# Side-chain choices for a nanobody against a bacterial carbonic anhydrase

The target was a carbonic anhydrase from Aerococcaceae, one of the enzymes that interconvert carbon dioxide and bicarbonate. Its binding site was mostly helical, with contributions from loops and strands, and mixed hydrophobic side chains with polar and charged ones.

Target sequence: MKNLYKALKQFKKQDYKENKDLYESLSEIQTPHTLFVGCSDSRVSPERLLQAYPGEIFHIRNIANIVPPAGQSVKYASTTSAIEYAVEVLNVKNIIICGHSNCGGCAASINPPENIEELPYTSIWISQLESLRQQVSKELPDEDMTVKANRLEKLNVIQQLSNLMTYENIRDRVEKNQITLNGWHYSIGDGVISIFNEEENEFIEL

The binder was a 114-residue nanobody, numbered sequentially along its chain, with antigen-binding loops CDR1, CDR2 and CDR3.

Starting sequence: QVQLVESGGGLVQVGGSLRLSCVVSGSYHVPPAMGWYRQAPGKRREMVADIYRTDDTEYAGSVKGRFTISRDNAKKTSYLQMNNVKPEDTGVYYCRLYLMGGYWGQGTQVTVSS

Folding the sequences together gives this model.
């Protein structure tokens, strides 16, 4: 805790002081341009990836960067309320689903740890990946768990893009070119972003 | 690349039943969510039913209890079972894939007669 309090004091003396006009302009309003749906993984930092300042990015952060489909919206209201707010209130222009390499949620879906039953809420949450896990097992029956997990990470991003399209307000804005939907896979070790191109049906390195 | 073809439309008597099919050609990595829409003459295209990858479903209030959406991912096919049809159900029925590119079928005409 002492190092965290020291960081807060340093923030005020440096970042806040150097960017005082920005923080003052944000005191009453935010106008983010992007909704970023990323994993809770500590290695995924949207502001660092995007070189963004406070006020630019609206965040959804959960295990395995999941967007529930609209028919499940009440069950997962914490995530779906953030989507609604970003789209209807803040009028974001971009939605990014950002999966990543070495994703713990995808790995746990592929190869559940022995103690998974001691994690009832995590188990419920990652069970949303079960049909994708089954697909990976059929596609790659002879591959090791690491290869399967990597495949699941990418299929998961594509699935969450499809789930976004189940929301009527998002569909309408996409069709009117008022919002973009974007699927990314971040290779943490390499610092490489791959972008899903739906027309080519491929992830393409940036 | 991805194409959708509806079939099964036609003339049906009030209170009757009809089953629409939508076959998807082309490739995608995961089976997307799918929907059925309809458009009556002079009206906007409206949602009728959605089905998600989880097989959870959503229906317009006007068709709930009478229509059933289902899917067969192995055949890349969506079905709309229309029961107890009413004159208001007359229109062109379109299937849709929930992919970013906005993929629709050509439509199939359903006409409800007394």
């Amino acid at each position: 805790m002492k190092n965290l309090y020291k960081a807060l004091k340093q923030f005020k003396k440096q970042d806040y002081k150097e960017n005082k006009d920005l923080y003052e302009s944000l005191s009453e309003i935010q106008t983010p341009h992007t909704l970023f749906v990323g994993c809770s993984d500590s290695r995924v930092s949207p502001e660092r990836l995007l070189q963004a300042y406070p006020g630019e990015i609206f965040h959804i952060r959960n295990i395995a960067n999941i967007v529930p489909p609209a028919g499940q919206s009440v069950k997962y209201a914490s995530t779906t309320s953030a989507i609604e707010y970003a789209v209807e209130v803040l009028n974001v222009k971009n939605i990014i689903i950002c999966g990543h390499s070495n994703c713990g949620g995808c790995a746990a879906s592929i190869n559940p740890p022995e103690n998974i039953e001691e994690l009832p809420y995590t188990s419920i949450w990652i069970s949303q990946l079960e049909s994708l896990r089954q697909q990976v097992s059929k596609e790659l029956p002879d591959e090791d768990m690491t290869v399967k997990a990597n495949r699941l990470e990418k299929l998961n991003v594509i699935q969450q893009l499809s789930n976004l399209m189940t929301y009527e307000n998002i569909r309408d804005r996409v069709e009117k070119n008022q919002i973009t939907l974007n699927g990314w896979h971040y290779s943490i070790g390499d610092g490489v972003i791959s972008i899903f191109n739906e027309e080519e049906n491929e992830f393409i390195e940036l | 690349q991805v194409q959708l073809v509806e079939s099964g439309g036609g003339l049906v008597q009030v209170g009757g039943s009809l089953r629409l099919s939508c076959v998807v050609s082309g490739s995608y990595h995961v089976p997307p969510a799918m929907g059925w829409y309809r458009q009556a003459p002079g009206k906007r295209r409206e949602m009728v039913a959605d089905i998600y990858r989880t097989d959870d479903t959503e229906y317009a209030g006007s068709v709930k209890g009478r229509f059933t959406i289902s899917r067969d991912n192995a055949k890349k096919t969506s079905y709309l079972q229309m029961n107890n049809v009413k004159p208001e159900d007359t229109g062109v029925y379109y299937c849709r894939l929930y992919l970013m590119g906005g993929y629709w079928g050509q439509g199939t005409q359903v006409t409800v007669s007394s």

Each variant was built on and compared with the parent, the best design up to that point. All structures and outcomes were computed, so they are plausible estimates rather than measurements.

## 1. Leucine in place of Tyr98

With leucine in place of Tyr98 in CDR3, the predicted interaction with the target was greatly weakened. The tyrosine had rested against the target's Met165, Thr166 and Arg171, while its backbone hydrogen-bonded to Ser162. The variant could not be placed reliably, but the smaller leucine probably failed to cover that surface.

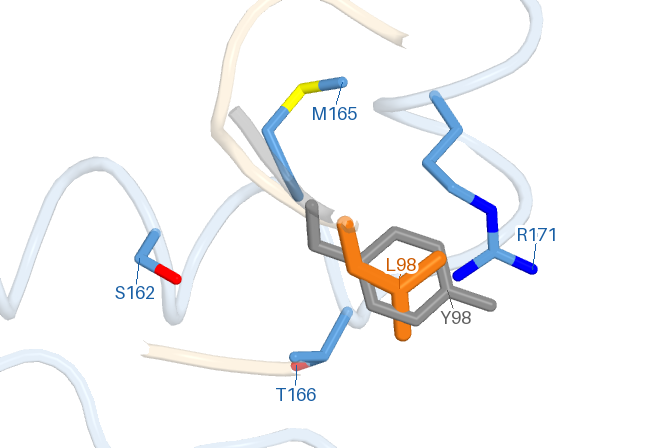
Leucine (orange) in place of Tyr98 (gray), overlaid on the parent's pose, with target Ser162, Met165, Thr166 and Arg171 in blue. Here and below, any dashes link polar atoms that lie close in one sampled model; the description keeps to bonds found in a majority of the models.

## 2. Substitutions at 56, 98 and 100

For histidine in place of Asp56, asparagine in place of Tyr98 and histidine in place of Met100, predicted binding was sharply down. In the parent, CDR2's Asp56 had hydrogen-bonded to target Gln72, and CDR3's Met100 had touched target Leu161, Leu181 and Glu198. No dependable structure emerged. Losing the tyrosine may have been enough, though the three effects could not be separated.

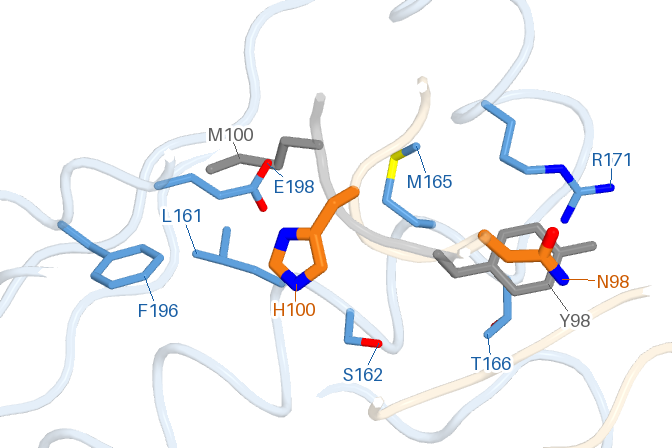
Histidine in place of Met100 and asparagine in place of Tyr98, overlaid on the parent's pose near target Leu161, Met165, Arg171 and Glu198.

## 3. Leucine in place of Met100

With leucine in place of Met100, the computed affinity was lower than the parent's. A branched side chain may have fitted less easily than flexible methionine against this parent's contacts, target Leu161 and Leu181. The variant's placement was too uncertain to confirm that.

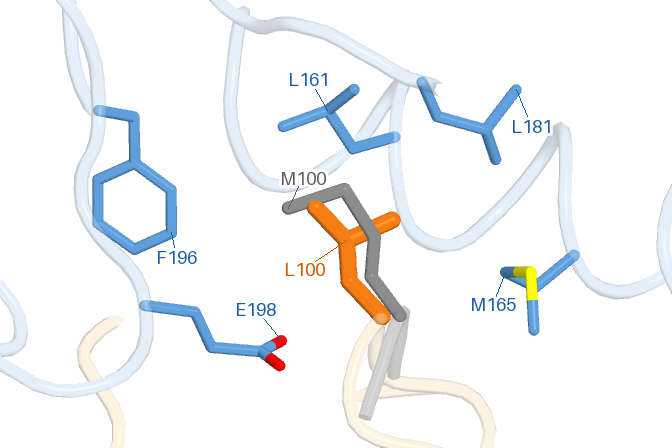
Leucine in place of Met100, with target Leu161, Met165, Leu181, Phe196 and Glu198.

## 4. Lysine in place of Tyr98

With lysine in place of Tyr98, the modelled association was far weaker than in the parent. No trustworthy pose was available, but the substitution removed the ring and would presumably have put a positive charge beside the target's positive Arg171.

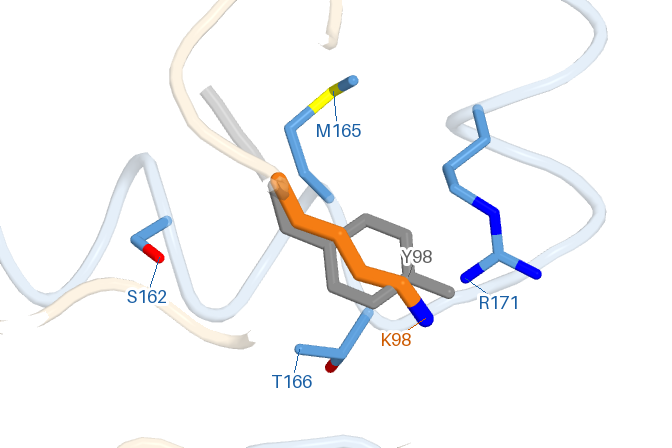
Lysine in place of Tyr98, overlaid on the parent's pose beside target Ser162, Met165, Thr166 and Arg171.

## 5. Serine in place of Tyr98

Serine in place of Tyr98 severely weakened the predicted interaction. The binding geometry was again unresolved. Serine kept a hydroxyl but lacked tyrosine's reach and flat face, suggesting that the target's Met165, Thr166 and Arg171 needed more than a small polar group.

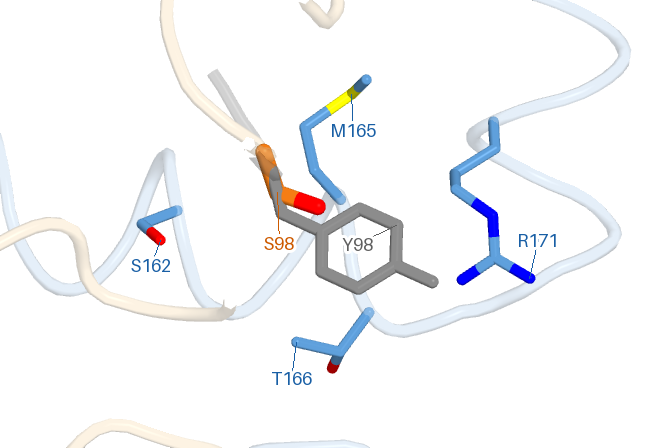
Serine in place of Tyr98, overlaid on the parent's pose beside target Ser162, Met165, Thr166 and Arg171.

## 6. Leucine in place of His29

The prediction for leucine in place of His29, in CDR1, was that binding went up substantially. Histidine had touched target Leu155, Ile158, Phe196 and Asn201, with hydrogen bonds to Arg151 and the Asn201 backbone. Leucine kept only the packing on Ile158 and Asn201 and a backbone hydrogen bond to target Gln135.

Nearby, however, binder Ser27 gained hydrogen bonds to target Asn201, and binder Val30 reached target Gln159. Leucine may have let the whole loop settle better. This variant became the parent.

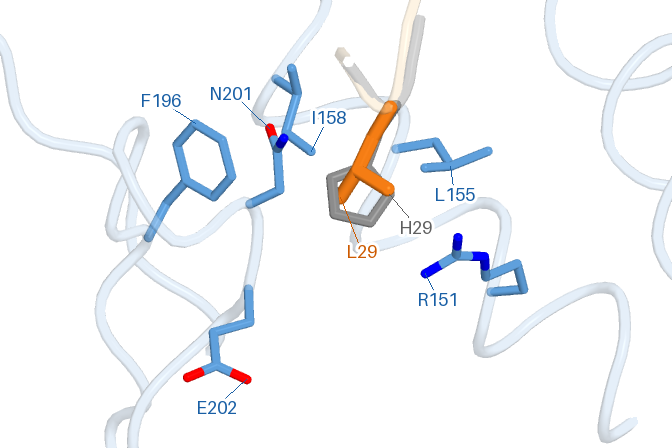
Leucine in place of His29, with target Arg151, Leu155, Ile158, Phe196 and Asn201.

## 7. Tryptophan in place of Leu29

With tryptophan in place of Leu29, the expected affinity was lower than the parent's. The large ring added contacts with target Arg151, Lys154, Leu155, Phe196 and Phe203 and hydrogen-bonded to the Asn201 backbone, but binder Ser27 lost its hydrogen bonds to that asparagine. The extra packing apparently did not repay the disturbance to a neighbour.

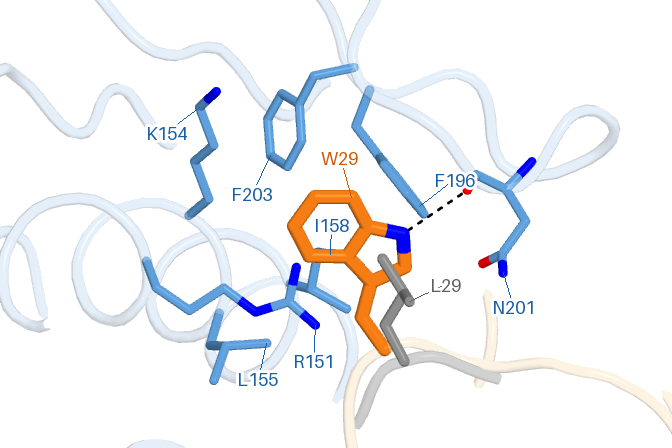
Tryptophan in place of Leu29, with target Arg151, Lys154, Leu155, Phe196, Asn201 and Phe203.

## 8. Leucine in place of Tyr98, alongside Leu29

With leucine in place of Tyr98, now on the Leu29 parent, modelled binding was again far weaker. This time the complex could be inspected, and leucine scarcely reached target Ser162, Met165, Thr166 and Arg171, supporting the idea that the ring filled this space. A new hydrogen bond from binder Tyr103 to target Glu198 did not compensate.

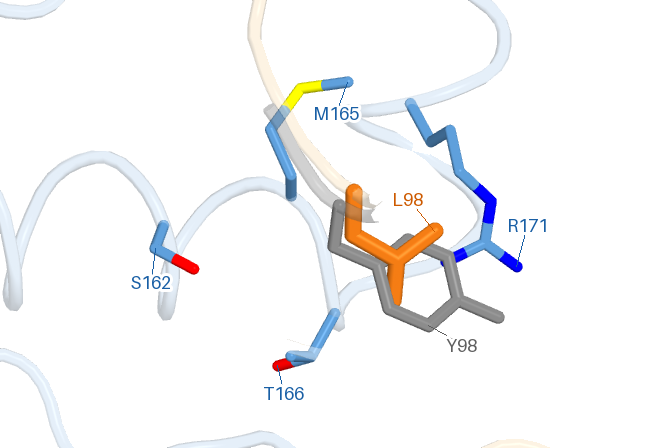
Leucine in place of Tyr98, with target Ser162, Met165, Thr166 and Arg171.

## 9. Tyrosine in place of Glu58

With tyrosine in place of Glu58 in CDR2, the predicted interaction was greatly strengthened. Glutamate had only grazed target Ala70 and Gly71, whereas tyrosine lay against Gly71. Glycine leaves its backbone exposed, which probably suited a flat ring.

Binder Thr54 and Asp56 also gained packing on target Gln128 and Gln72, respectively, and the backbone of binder Arg53 bonded to target Ser131. Binder Val30 lost touch with target Gln159. Tyr58 was carried forward.

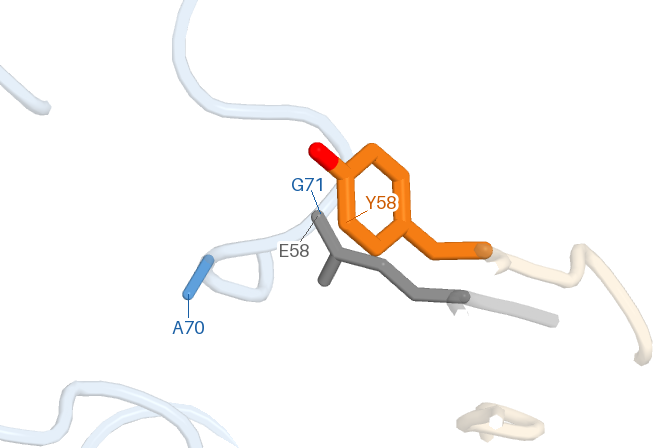
Tyrosine in place of Glu58, with target Ala70 and Gly71.

## 10. Glycine in place of Thr54

For glycine in place of Thr54 in CDR2, computed binding was steeply down. Threonine had leaned on target Gln128, while glycine merely brushed target Ser131. Binder Arg53 lost its backbone bond to that serine, and binder Asp56 its packing on target Gln72. Glycine may have loosened the loop conformation this parent used.

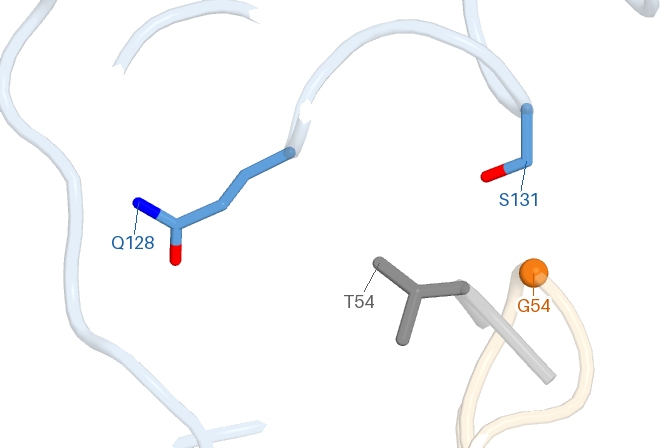
Glycine in place of Thr54, with target Gln128 and Ser131.

## 11. Substitutions at 30, 53 and 56

With isoleucine in place of Val30, serine in place of Arg53 and threonine in place of Asp56, predicted affinity seemed about the same as the parent's. Isoleucine kept valine's contacts with target Leu132, Leu155 and Ile158 and added Gln159. Serine gave up arginine's side-chain hydrogen bonds to target Ser131 and Gln135, and threonine hardly met target Gln72. Gains and losses may have cancelled, or each may have been small. The parent was retained.

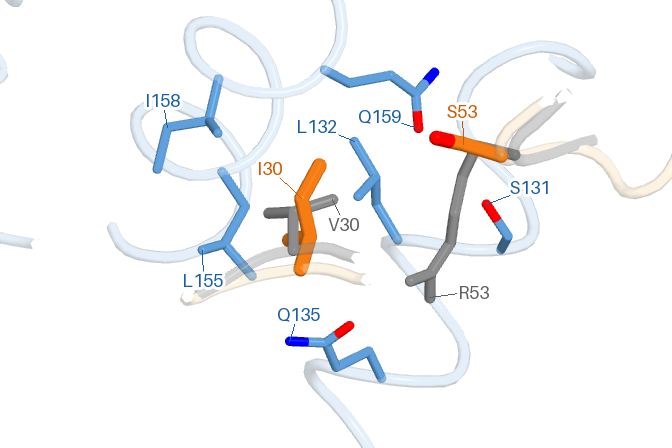
Isoleucine in place of Val30 and serine in place of Arg53, with target Ser131, Leu132, Gln135, Leu155, Ile158 and Gln159.

## 12. Substitutions at 53, 54 and 100

With alanine in place of Arg53, glycine in place of Thr54 and leucine in place of Met100, the modelled association was stronger than in the parent. Alanine kept only the contact with target Gln159, and glycine lost the one with target Gln128. Leucine exchanged target Leu161 and Phe196 for Met165 while holding Leu181 and Glu198. The binder's framework residue Arg44 gained a salt bridge to target Glu168.

Gly54 and Leu100 had each been unfavorable alone, so their effects apparently depended on context. Perhaps glycine cost less once the loop no longer had to position an arginine, but no single substitution could be credited. All three were carried forward.

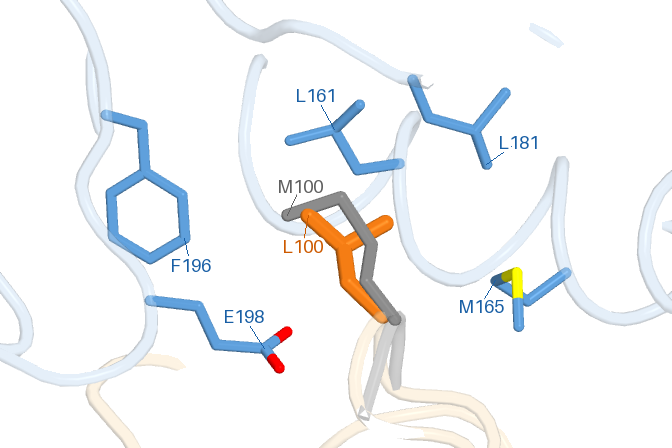
Leucine in place of Met100, with target Leu161, Met165, Leu181, Phe196 and Glu198.

## 13. Histidine in place of Ser27

With histidine in place of Ser27 in CDR1, the predicted interaction was essentially preserved. The backbone hydrogen bond to target Asn201 remained, and ring packing on that residue replaced serine's side-chain hydrogen bond. The trade appeared even, and Ser27 stayed.

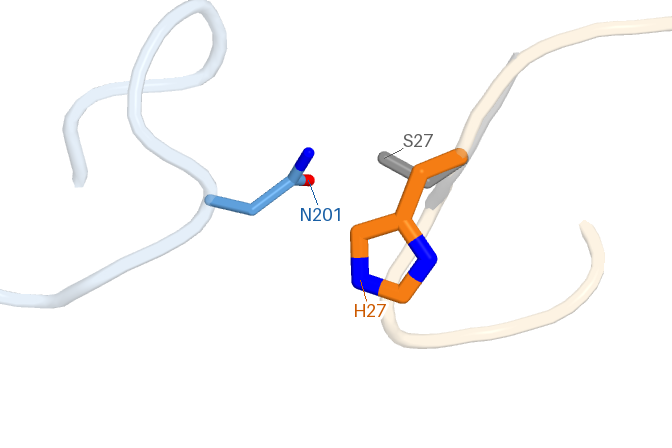
Histidine in place of Ser27, with target Asn201.

## 14. Arginine in place of Leu100

For arginine in place of Leu100, computed binding was about flat. Arginine formed a salt bridge with target Glu198 and a hydrogen bond to the backbone of target Leu181. It gave up leucine's packing on target Met165 and backbone bond to Glu198, and binder Arg44 lost its salt bridge. The new polar contacts probably just offset those losses, and Leu100 was kept.

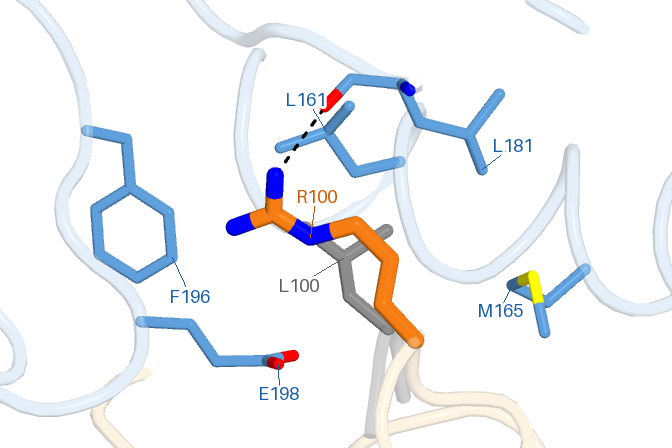
Arginine in place of Leu100, with target Met165, Leu181 and Glu198.

## 15. Tryptophan in place of Tyr98

With tryptophan in place of Tyr98, the expected affinity was far lower than the parent's. Tryptophan still touched target Met165 and Arg171 and added a hydrogen bond to the Met165 backbone, but left Thr166. Binder Gly101 lost its backbone bond to target Glu198, which binder Tyr103 now engaged, and the salt bridge from binder Arg44 disappeared. The bulkier ring seemingly displaced CDR3, so an aromatic side chain alone was not enough.

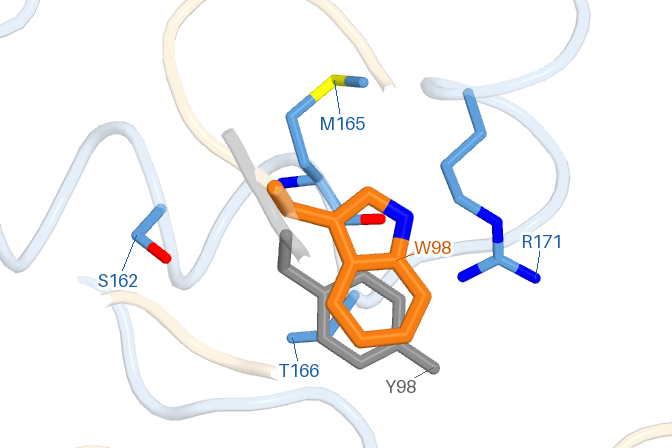
Tryptophan in place of Tyr98, with target Ser162, Met165, Thr166 and Arg171.

## 16. Substitutions at 58, 96 and 101

With histidine in place of Tyr58, proline in place of Arg96 and leucine in place of Gly101, modelled binding was weaker than in the parent. Histidine still lay on target Gly71, and leucine kept the backbone bond to target Glu198. CDR3's Arg96 had formed a salt bridge with target Glu175 while touching the like-charged target Arg171, but proline made no lasting contact. That loss was a plausible cause, despite a new hydrogen bond from binder Trp104 to Glu175, though it was never tested alone.

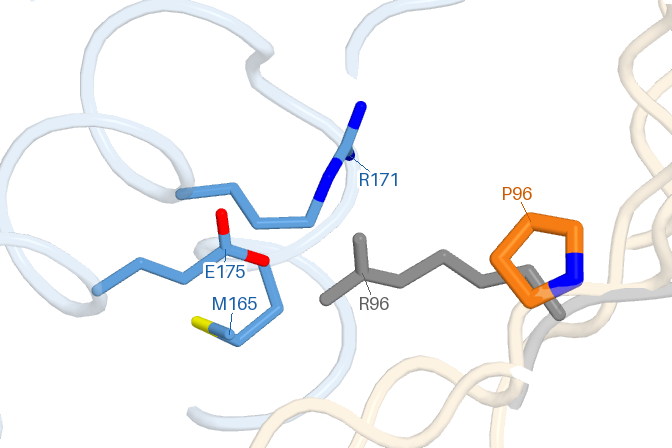
Proline in place of Arg96, with target Met165, Arg171 and Glu175.

## 17. Asparagine in place of Leu99

With asparagine in place of Leu99 in CDR3, the predicted interaction was roughly unchanged. Asparagine touched target Glu198, as leucine had, and added a hydrogen bond to it. Meanwhile, binder Leu100 shifted from target Met165 to Phe196 and binder Arg44 lost its salt bridge, possibly balancing the gain. The substitution was not adopted.

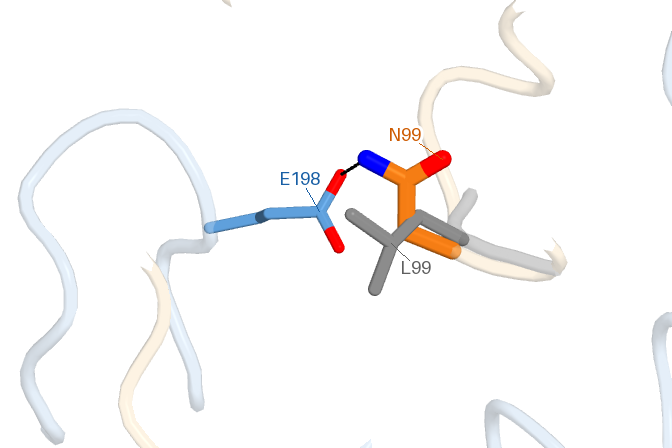
Asparagine in place of Leu99, with target Glu198.

## What this target wanted from a binder

Variant 12 was the best design overall, with a confidently modelled interface and far stronger predicted binding than the start. It carried Leu29, Ala53, Gly54, Tyr58 and Leu100.

Final sequence: QVQLVESGGGLVQVGGSLRLSCVVSGSYLVPPAMGWYRQAPGKRREMVADIYAGDDTYYAGSVKGRFTISRDNAKKTSYLQMNNVKPEDTGVYYCRLYLLGGYWGQGTQVTVSS

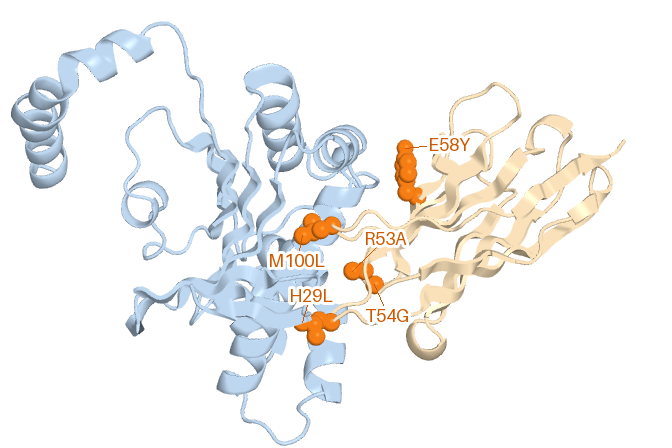
The final complex, with the target in pale blue, the binder in pale orange and side chains that differ from the start as orange spheres.

The predictions most consistently favored tyrosine at binder position 98, against target Met165, Thr166 and Arg171. They also favored tyrosine at 58, over target Gly71, and a medium-sized hydrophobic side chain at 29, beside target Ile158, with binder residue 27 free to engage target Asn201. Binder Val30 and Leu100 covered hydrophobic patches around target Leu155 and Leu181, respectively. Binder Arg44 and Arg96 paired with target glutamates, although neither was tested alone.

The predictions tolerated histidine at binder position 27, asparagine at 99 and arginine at 100. They argued against smaller, charged or bulkier replacements for Tyr98, against histidine or tryptophan at 29 and, less certainly, against proline at 96. Glycine at 54 and leucine at 100 were favored only when introduced together with alanine at 53. Overall, they preferred side chains that fitted without unsettling their neighbours to those that simply added contacts.